Student: The target is a DUF3617 domain-containing protein from Alphaproteobacteria, possibly a single domain of it: MFNMSRSTGLYFLLSCGGLLLTSQAHAFDLNGAWATGADQCSKIFVKKGDKISFAQFSEEFGRGFVVDGNDVRGKTERCTITSRKETGDTIDFQAACASEIMATSTNLRLKILDANSVSRIFTDPAFAGMELTFYRCSM

The starting design is an 87-residue minibinder: EINISTIPVTLEKAKRHIKDFEDKLSIFKVNAEEDDIDKLTLENREASFYYEFEGSDLWLDVKVFYDEDDELFMEVESPDAVSELFL

Here is the predicted structure of the unmutated complex.
């Protein structure tokens, strides 16, 4: 009549154990706006609808960038990511970048600090030990 | 490798680019030799802004100048590694 006592509780325990033993497949989501000061986001960026752009005089309040898929925009620069490799807490990009006065292909390295902060790591040995931390803007 | 880029500018645009470079350089130790861009005239035809990174052989050289046709240009010159800092 009821052979339904067959291990409902046991399945629950195995499910919990399975979750603890498997790494979730994930890529860190960089989409959105990022600023060197989390309290400066509304002075650096302006949002109209779904579009985020740089405010007038944003440079007075810090640096920032906006990520939309493979498009990365700074105040004066636009980059297209041509390759991405995430290894542990580090993201390495190859990017084609341009401004009014410079065009280059470069490497960009970010270290994930937590869900809301990343550190820009400079890859040339001449700049070893230099870091620039960016915080996710809630826009 | 050394990158050189030259573009036409207005004086106001040149000032904005120089300010942007200064802001980005502010987290590094640099030795700077900067002209007063407001002294730029058709008689004093060039203003130079030269930055050397301490502890390395890296540099950024920026010139704002009138050409032979009295048109205003900005030239930016640096080793490749320096472009990483501004992107």
């Amino acid at each position: 009549m009821f052979n339904m006592s067959r291990s409902t509780g046991l399945y629950f325990l195995l499910s919990c154990g399975g979750l603890l033993l498997t790494s979730q497949a994930h890529a860190f989501d960089l989409n959105g706006a990022w600023a060197t000061g989390a309290d400066q986001c509304s002075k650096i960026f302006v949002k109209k609808g779904d579009k985020i752009s740089f405010a007038q005089f944003s440079e007075e309040f810090g640096r920032g960038f906006v990520v939309d898929g493979n498009d990365v925009r700074g105040k004066t620069e636009r980059c297209t990511i041509t390759s991405r490799k995430e290894t542990g807490d580090t993201i390495d990009f190859q990017a084609a970048c341009a401004s009014e006065i410079m065009a280059t292909s470069t490497n960009l390295r970010l270290k994930i600090l937590d869900a809301n902060s990343v550190s820009r790591i400079f890859t040339d040995p001449a700049f070893a030990g230099m870091e620039l931390t960016f915080y996710r803007c809630s826009m | 490798e050394i990158n050189i880029s030259t573009i036409p500018v207005t004086l106001e645009k040149a000032k904005r680019h120089i300010k942007d470079f200064e802001d980005k350089l502010s987290i590094f130790k640099v030795n700077a030799e900067e002209d007063d861009i407001d002294k730029l005239t058709l008689e004093n035809r060039e203003a130079s802004f030269y930055y050397e990174f301490e502890g390395s052989d890296l540099w950024l050289d920026v010139k704002v100048f009138y050409d032979e046709d009295d048109e205003l240009f900005m030239e930016v010159e640096s080793p490749d590694a320096v472009s990483e800092l501004f992107l």

What is the site like?

Tutor: The target offers two hydrophobic patches, I101 with M102, and F122 with F127 and M130. Around them lie polar T76 and T123, acidic E77, E100 and D124, and basic R63 and R120. All structures and binding effects here are computed predictions, not laboratory measurements.

Student: What do the binder edits K24->M and F28->H do?

Tutor: Together they are predicted to weaken binding. M24 gives up a hydrogen bond to target T76 and a salt bridge with E77, while H28 keeps target F127 and M130 but misses F122. Binder D20 also loses its bond to T76. Either edit could be responsible, and the start remains the running best.

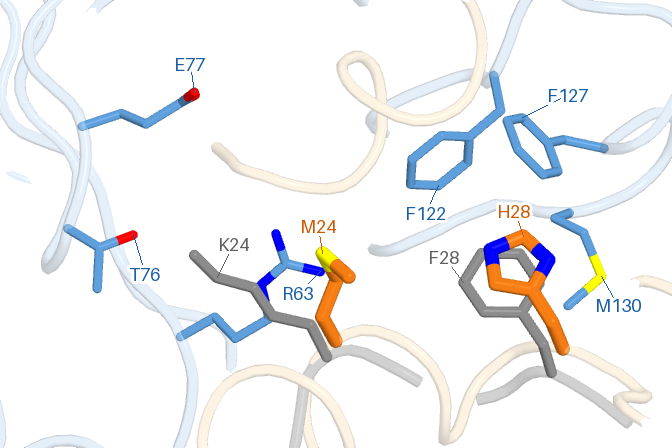
K24->M and F28->H near target T76, E77, F122 and F127, with old side chains gray, new ones orange and target residues blue. Throughout, dashed lines are the polar contacts of just the one model drawn; the discussion ignores those that don't recur across predictions.

Student: And L85->K?

Tutor: It comes out behind in the prediction. Lysine still lies against target F122 and F127 and adds a backbone hydrogen bond to R63, but placing a charge against those aromatic rings probably costs more than that returns.

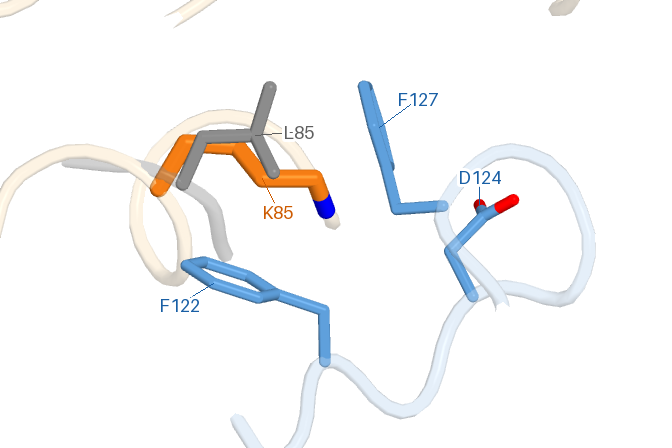
L85->K beside target F122, D124 and F127.

Student: How about F21->M with A81->R?

Tutor: The prediction is about level, so neither is kept. Binder F21 only grazes target I101 and M102, and methionine makes no lasting contact. R81 adds a salt bridge with target D124, which alanine already touches, yet the pair brings no net gain.

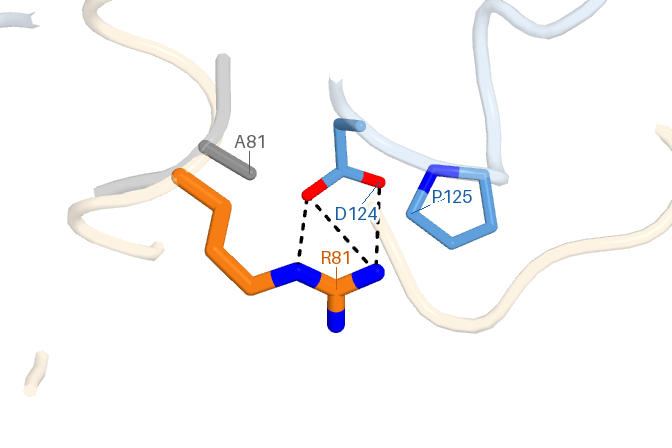
A81->R beside target D124 and P125.

Student: What happens with I27->W and E84->D?

Tutor: Predicted binding hardly moves. The larger W27 reaches target T36 and R63 as well as L132. The shorter D84 lets go of target F122 and T123 and hydrogen-bonds to T106 instead. Gains and losses may cancel.

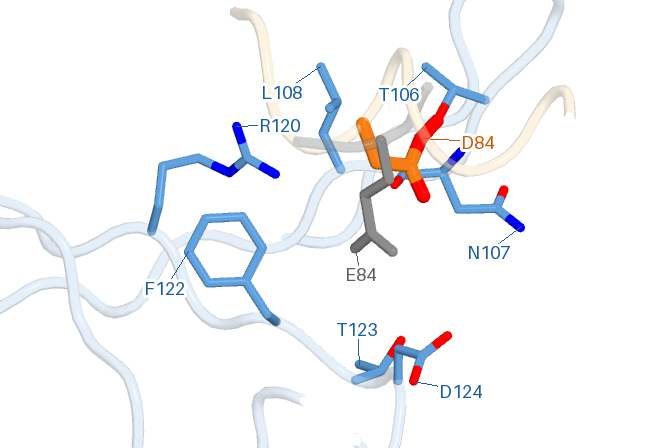
E84->D among target T106, R120, F122 and T123.

Student: And E84->Q alone?

Tutor: This candidate roughly ties with the running best. Glutamine retains the backbone hydrogen bond to target R120 but drops the contacts with F122 and T123, which suggests those are dispensable here.

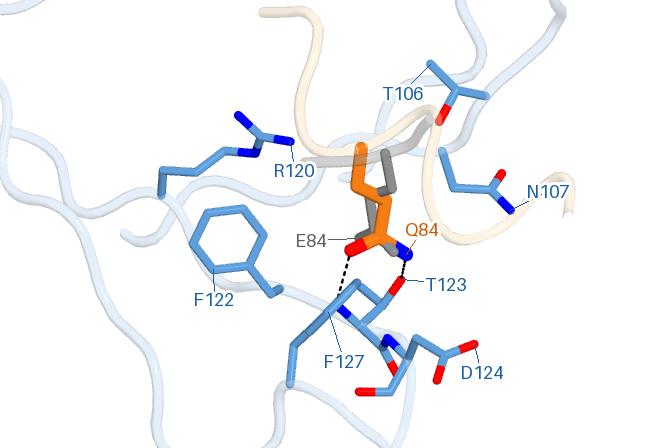
E84->Q near target R120, F122 and T123.

Student: What does F28->L do?

Tutor: It leaves predicted binding about the same. From this binder loop, leucine still covers target F127 and M130, though not F122, and binder L87 picks up target M102. A smaller hydrophobic side chain seems adequate.

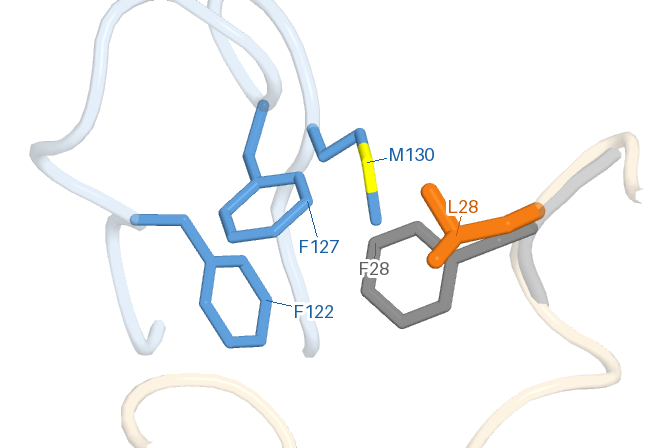
F28->L facing target F122, F127 and M130.

Student: And L85->V?

Tutor: It is predicted to strengthen binding, and this candidate becomes the running best. In the binder's second helix, leucine touches target F122 and F127, whereas valine touches only F127. The contacts don't explain the gain, though a compact, uncharged side chain may sit more comfortably against the rings.

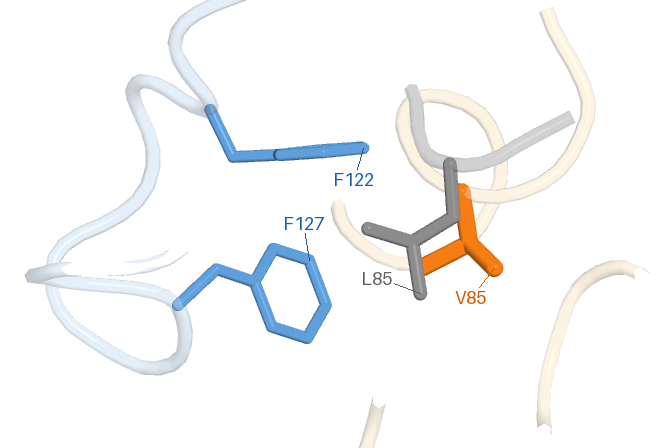
L85->V beside target F122 and F127.

Student: With V85 in place, what about E84->I?

Tutor: It comes out about even. Isoleucine cannot replace glutamate's hydrogen bonds to target T123 and D124, but keeps F127 and the backbone bond to R120. Elsewhere some contacts vanish and others appear, such as binder V76 with target M102.

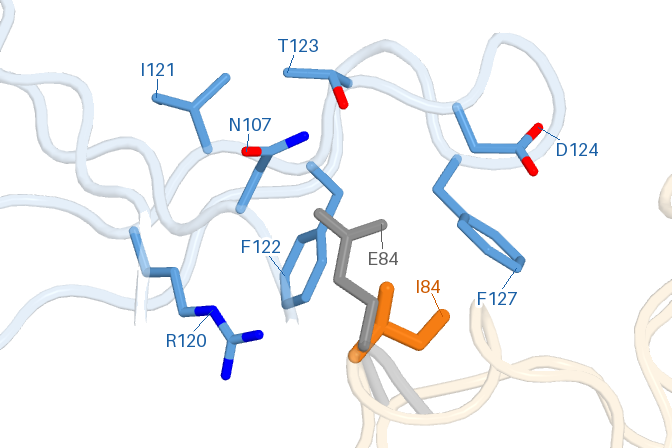
E84->I among target R120, T123, D124 and F127.

Student: How does D61->Y fare?

Tutor: The prediction is essentially unchanged. Position 61, on the binder's fourth strand, has no stable contact with the target as either residue.

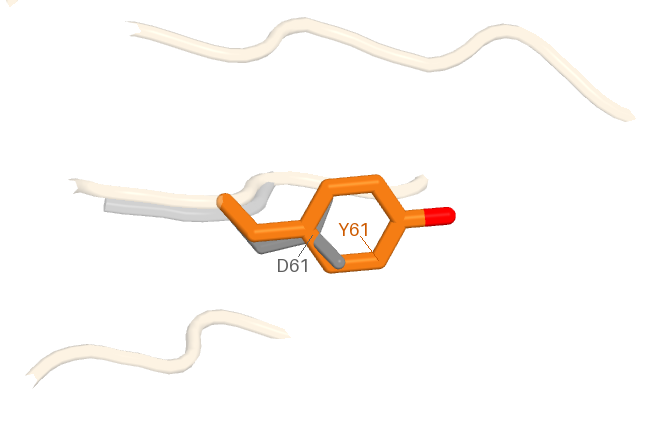
D61->Y, with no target residue near enough to draw.

Student: What about H17->V with E84->K?

Tutor: That pair comes out behind in the prediction. H17, on the binder's first helix, hydrogen-bonds to target E100 and rests against E100 and I101; valine does neither. K84 trades target F122, T123, D124 and F127 for T106, keeping the backbone bond to R120. Since other edits at 84 are tolerated, losing histidine is a plausible cause, but it is not isolated.

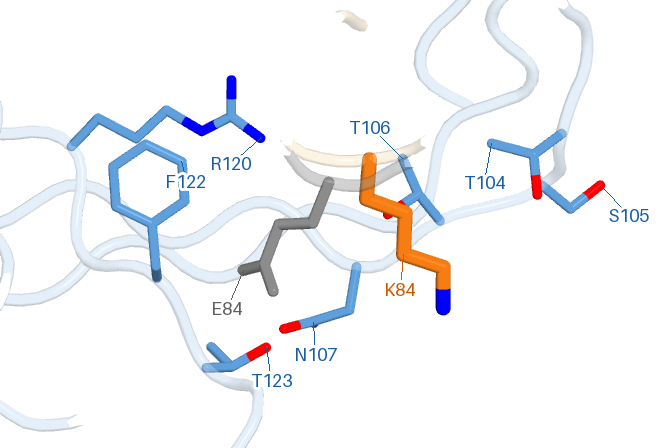
E84->K near target T106, R120, F122 and T123.

Student: And F53->E with L87->N?

Tutor: Binding is predicted to weaken. On the binder's third strand, F53 leans on target F127, and glutamate loses that aromatic contact. At the binder's tip, N87 keeps target C97, leaves E77 and gains a hydrogen bond to T104. Making two hydrophobic residues polar probably hurts, in unknown shares.

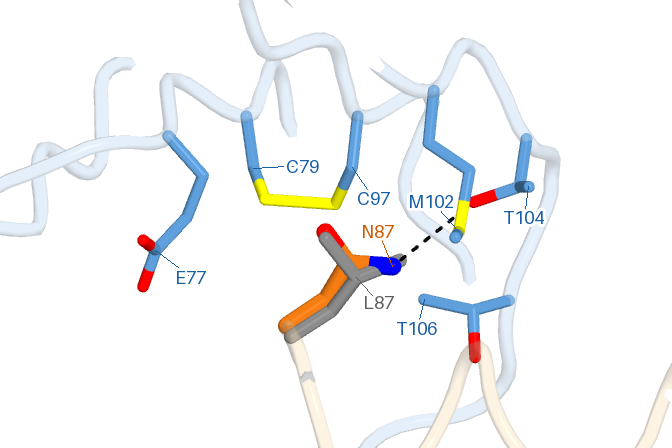
L87->N near target E77, C97 and T104.

Student: What do K13->E and D61->F give?

Tutor: A near tie in the prediction. Binder position 13 loses its salt bridge and packing with target E100, binder I7 also leaves E100, and F61 stays off the interface. That salt bridge appears not to be essential.

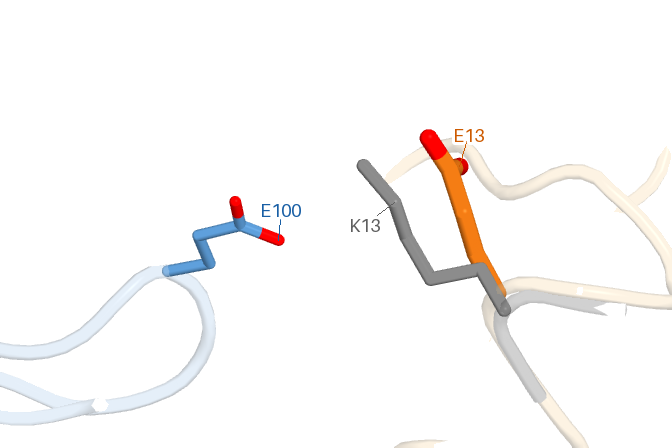
K13->E with target E100.

Student: How about E84->W with F86->D?

Tutor: This candidate falls behind in the prediction. W84 lies on target F122 and F127 without the hydrogen bonds to T123 and D124. D86 abandons target M102 and brings a negative charge close to E77. The binder shifts, and its K24 loses the salt bridge with E77. Repulsion may contribute, as may tryptophan's bulk.

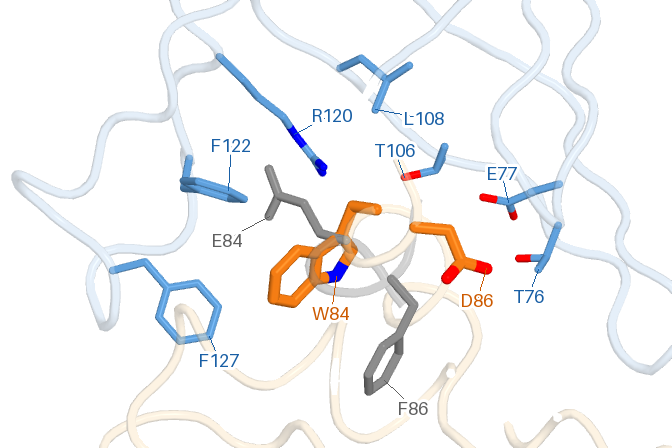
E84->W and F86->D near target E77, R120, F122 and F127.

Student: And K13->Y with E84->I?

Tutor: They are predicted to weaken binding greatly. Y13 replaces the salt bridge to target E100 with a hydrogen bond, and I84 again lacks the bonds to T123 and D124. Binder H17 also loses E100, and binder K24 its bond to target T76. As E84->I alone is neutral, tyrosine may be disturbing the first helix's contacts, by itself or in combination.

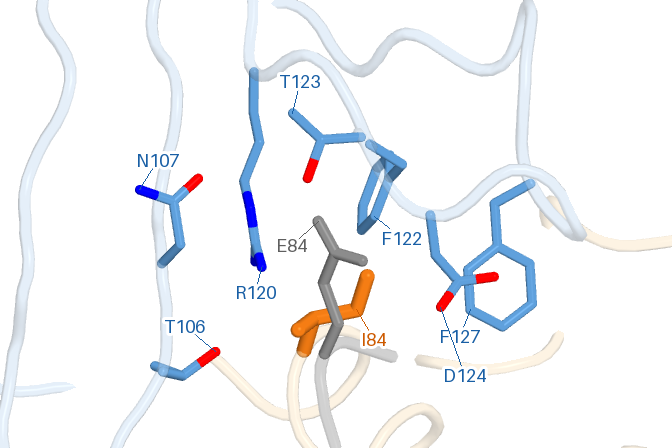
E84->I beside target R120, F122, T123 and F127.

Student: What happens with L58->A and V85->P?

Tutor: The candidate comes out far behind in the prediction. A58, on the binder's fourth strand, keeps target F127 but loses A126. P85 still touches F127, while binder A81 leaves target D124. These losses look small for such a drop; proline, lacking a backbone NH, may distort the second helix.

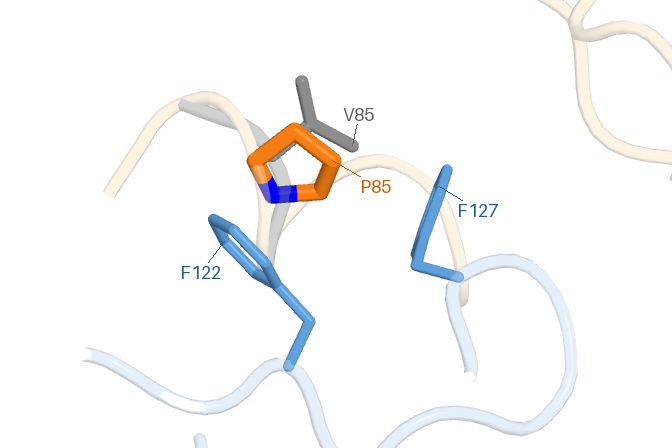
V85->P beside target F122 and F127.

Student: And V62->I with F86->L?

Tutor: This pair comes out ahead in the prediction, and both edits join V85 in the running best. Binder position 62 stays off the interface, and L86 touches target M102 as phenylalanine does. Binder L87 gains M102 but loses a backbone bond to target R120. Better hydrophobic fit is possible, though neither edit can be credited separately.

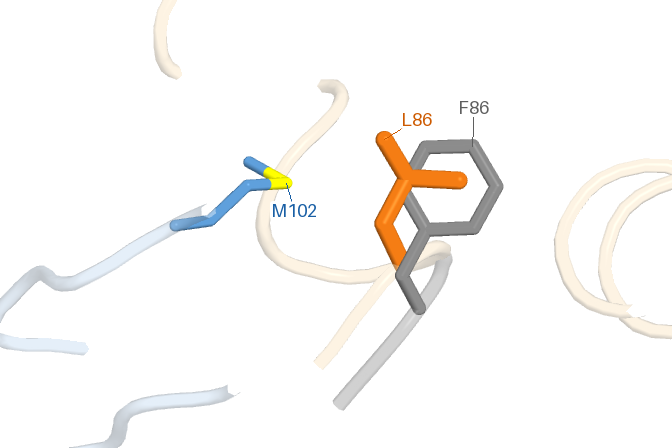
F86->L beside target M102.

Student: What does E84->Q do on this background?

Tutor: Predicted binding holds steady, so E84 stays. Glutamine preserves the hydrogen bonds to target R120 and T123, while losing the one to D124 and the packing against F122 and T123. The negative charge seems unnecessary.

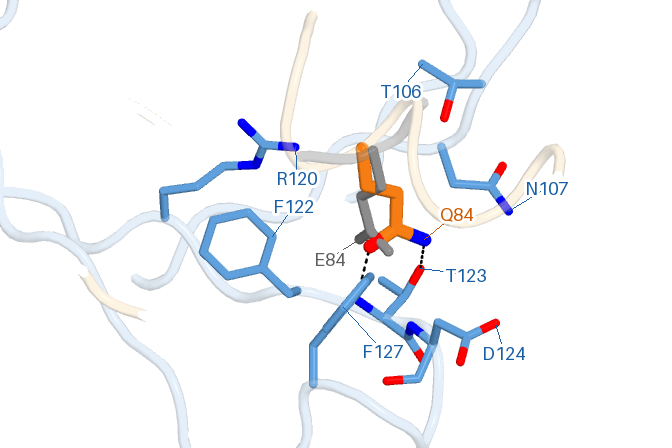
E84->Q among target R120, F122, T123 and D124.

Student: And L42->K?

Tutor: It makes no appreciable difference to the prediction. Neither side chain engages the target from this binder loop.

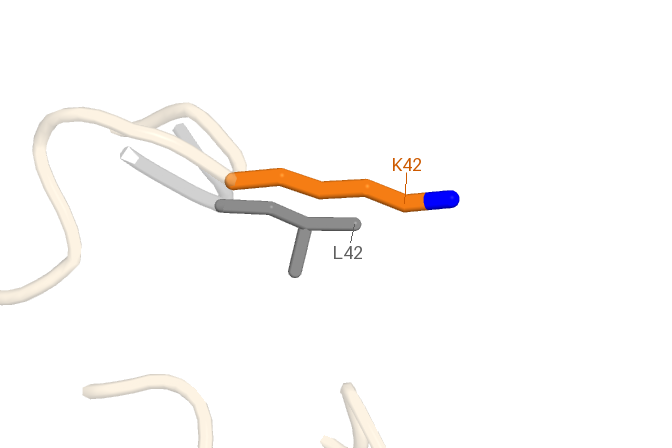
L42->K, with no target residue within drawing range.

Student: Which design is best overall?

Tutor: The one carrying V62->I, L85->V and F86->L. It comes out far ahead of the start in the prediction, with a confidently modelled interface: EINISTIPVTLEKAKRHIKDFEDKLSIFKVNAEEDDIDKLTLENREASFYYEFEGSDLWLDIKVFYDEDDELFMEVESPDAVSEVLL

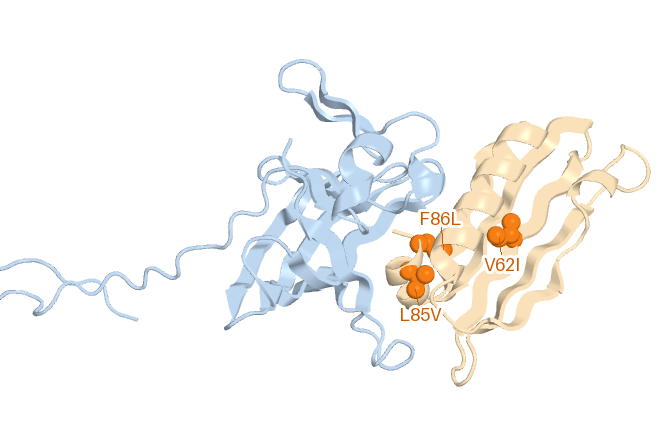
The final complex, with the target pale blue, the binder pale orange and side chains that differ from the start as orange spheres.

Student: So what does this target want from a binder?

Tutor: The predictions favor hydrophobic cover for both patches. Binder I27, F28, F53, L58 and V85 meet the region around target F122, F127 and M130, with valine preferred over leucine at 85 and leucine acceptable at 28. Binder I7, M74, V76, L86 and L87 cover target I101 and M102, with L86 favored in company with I62.

Polar contacts border these patches: binder S5 bonds to the backbone of target I101, H17 to target E100, D20 and K24 to target T76, and K24 pairs with target E77. Binder position 84 keeps its backbone bond to target R120 throughout and accepts glutamine or isoleucine.

The predictions disfavor lysine at 85. From paired edits, and so less certainly, they also argue against proline at 85, alanine at 58, tyrosine at 13, acidic residues at 53 or 86, and removing the hydrogen-bonding side chains at 17 and 24.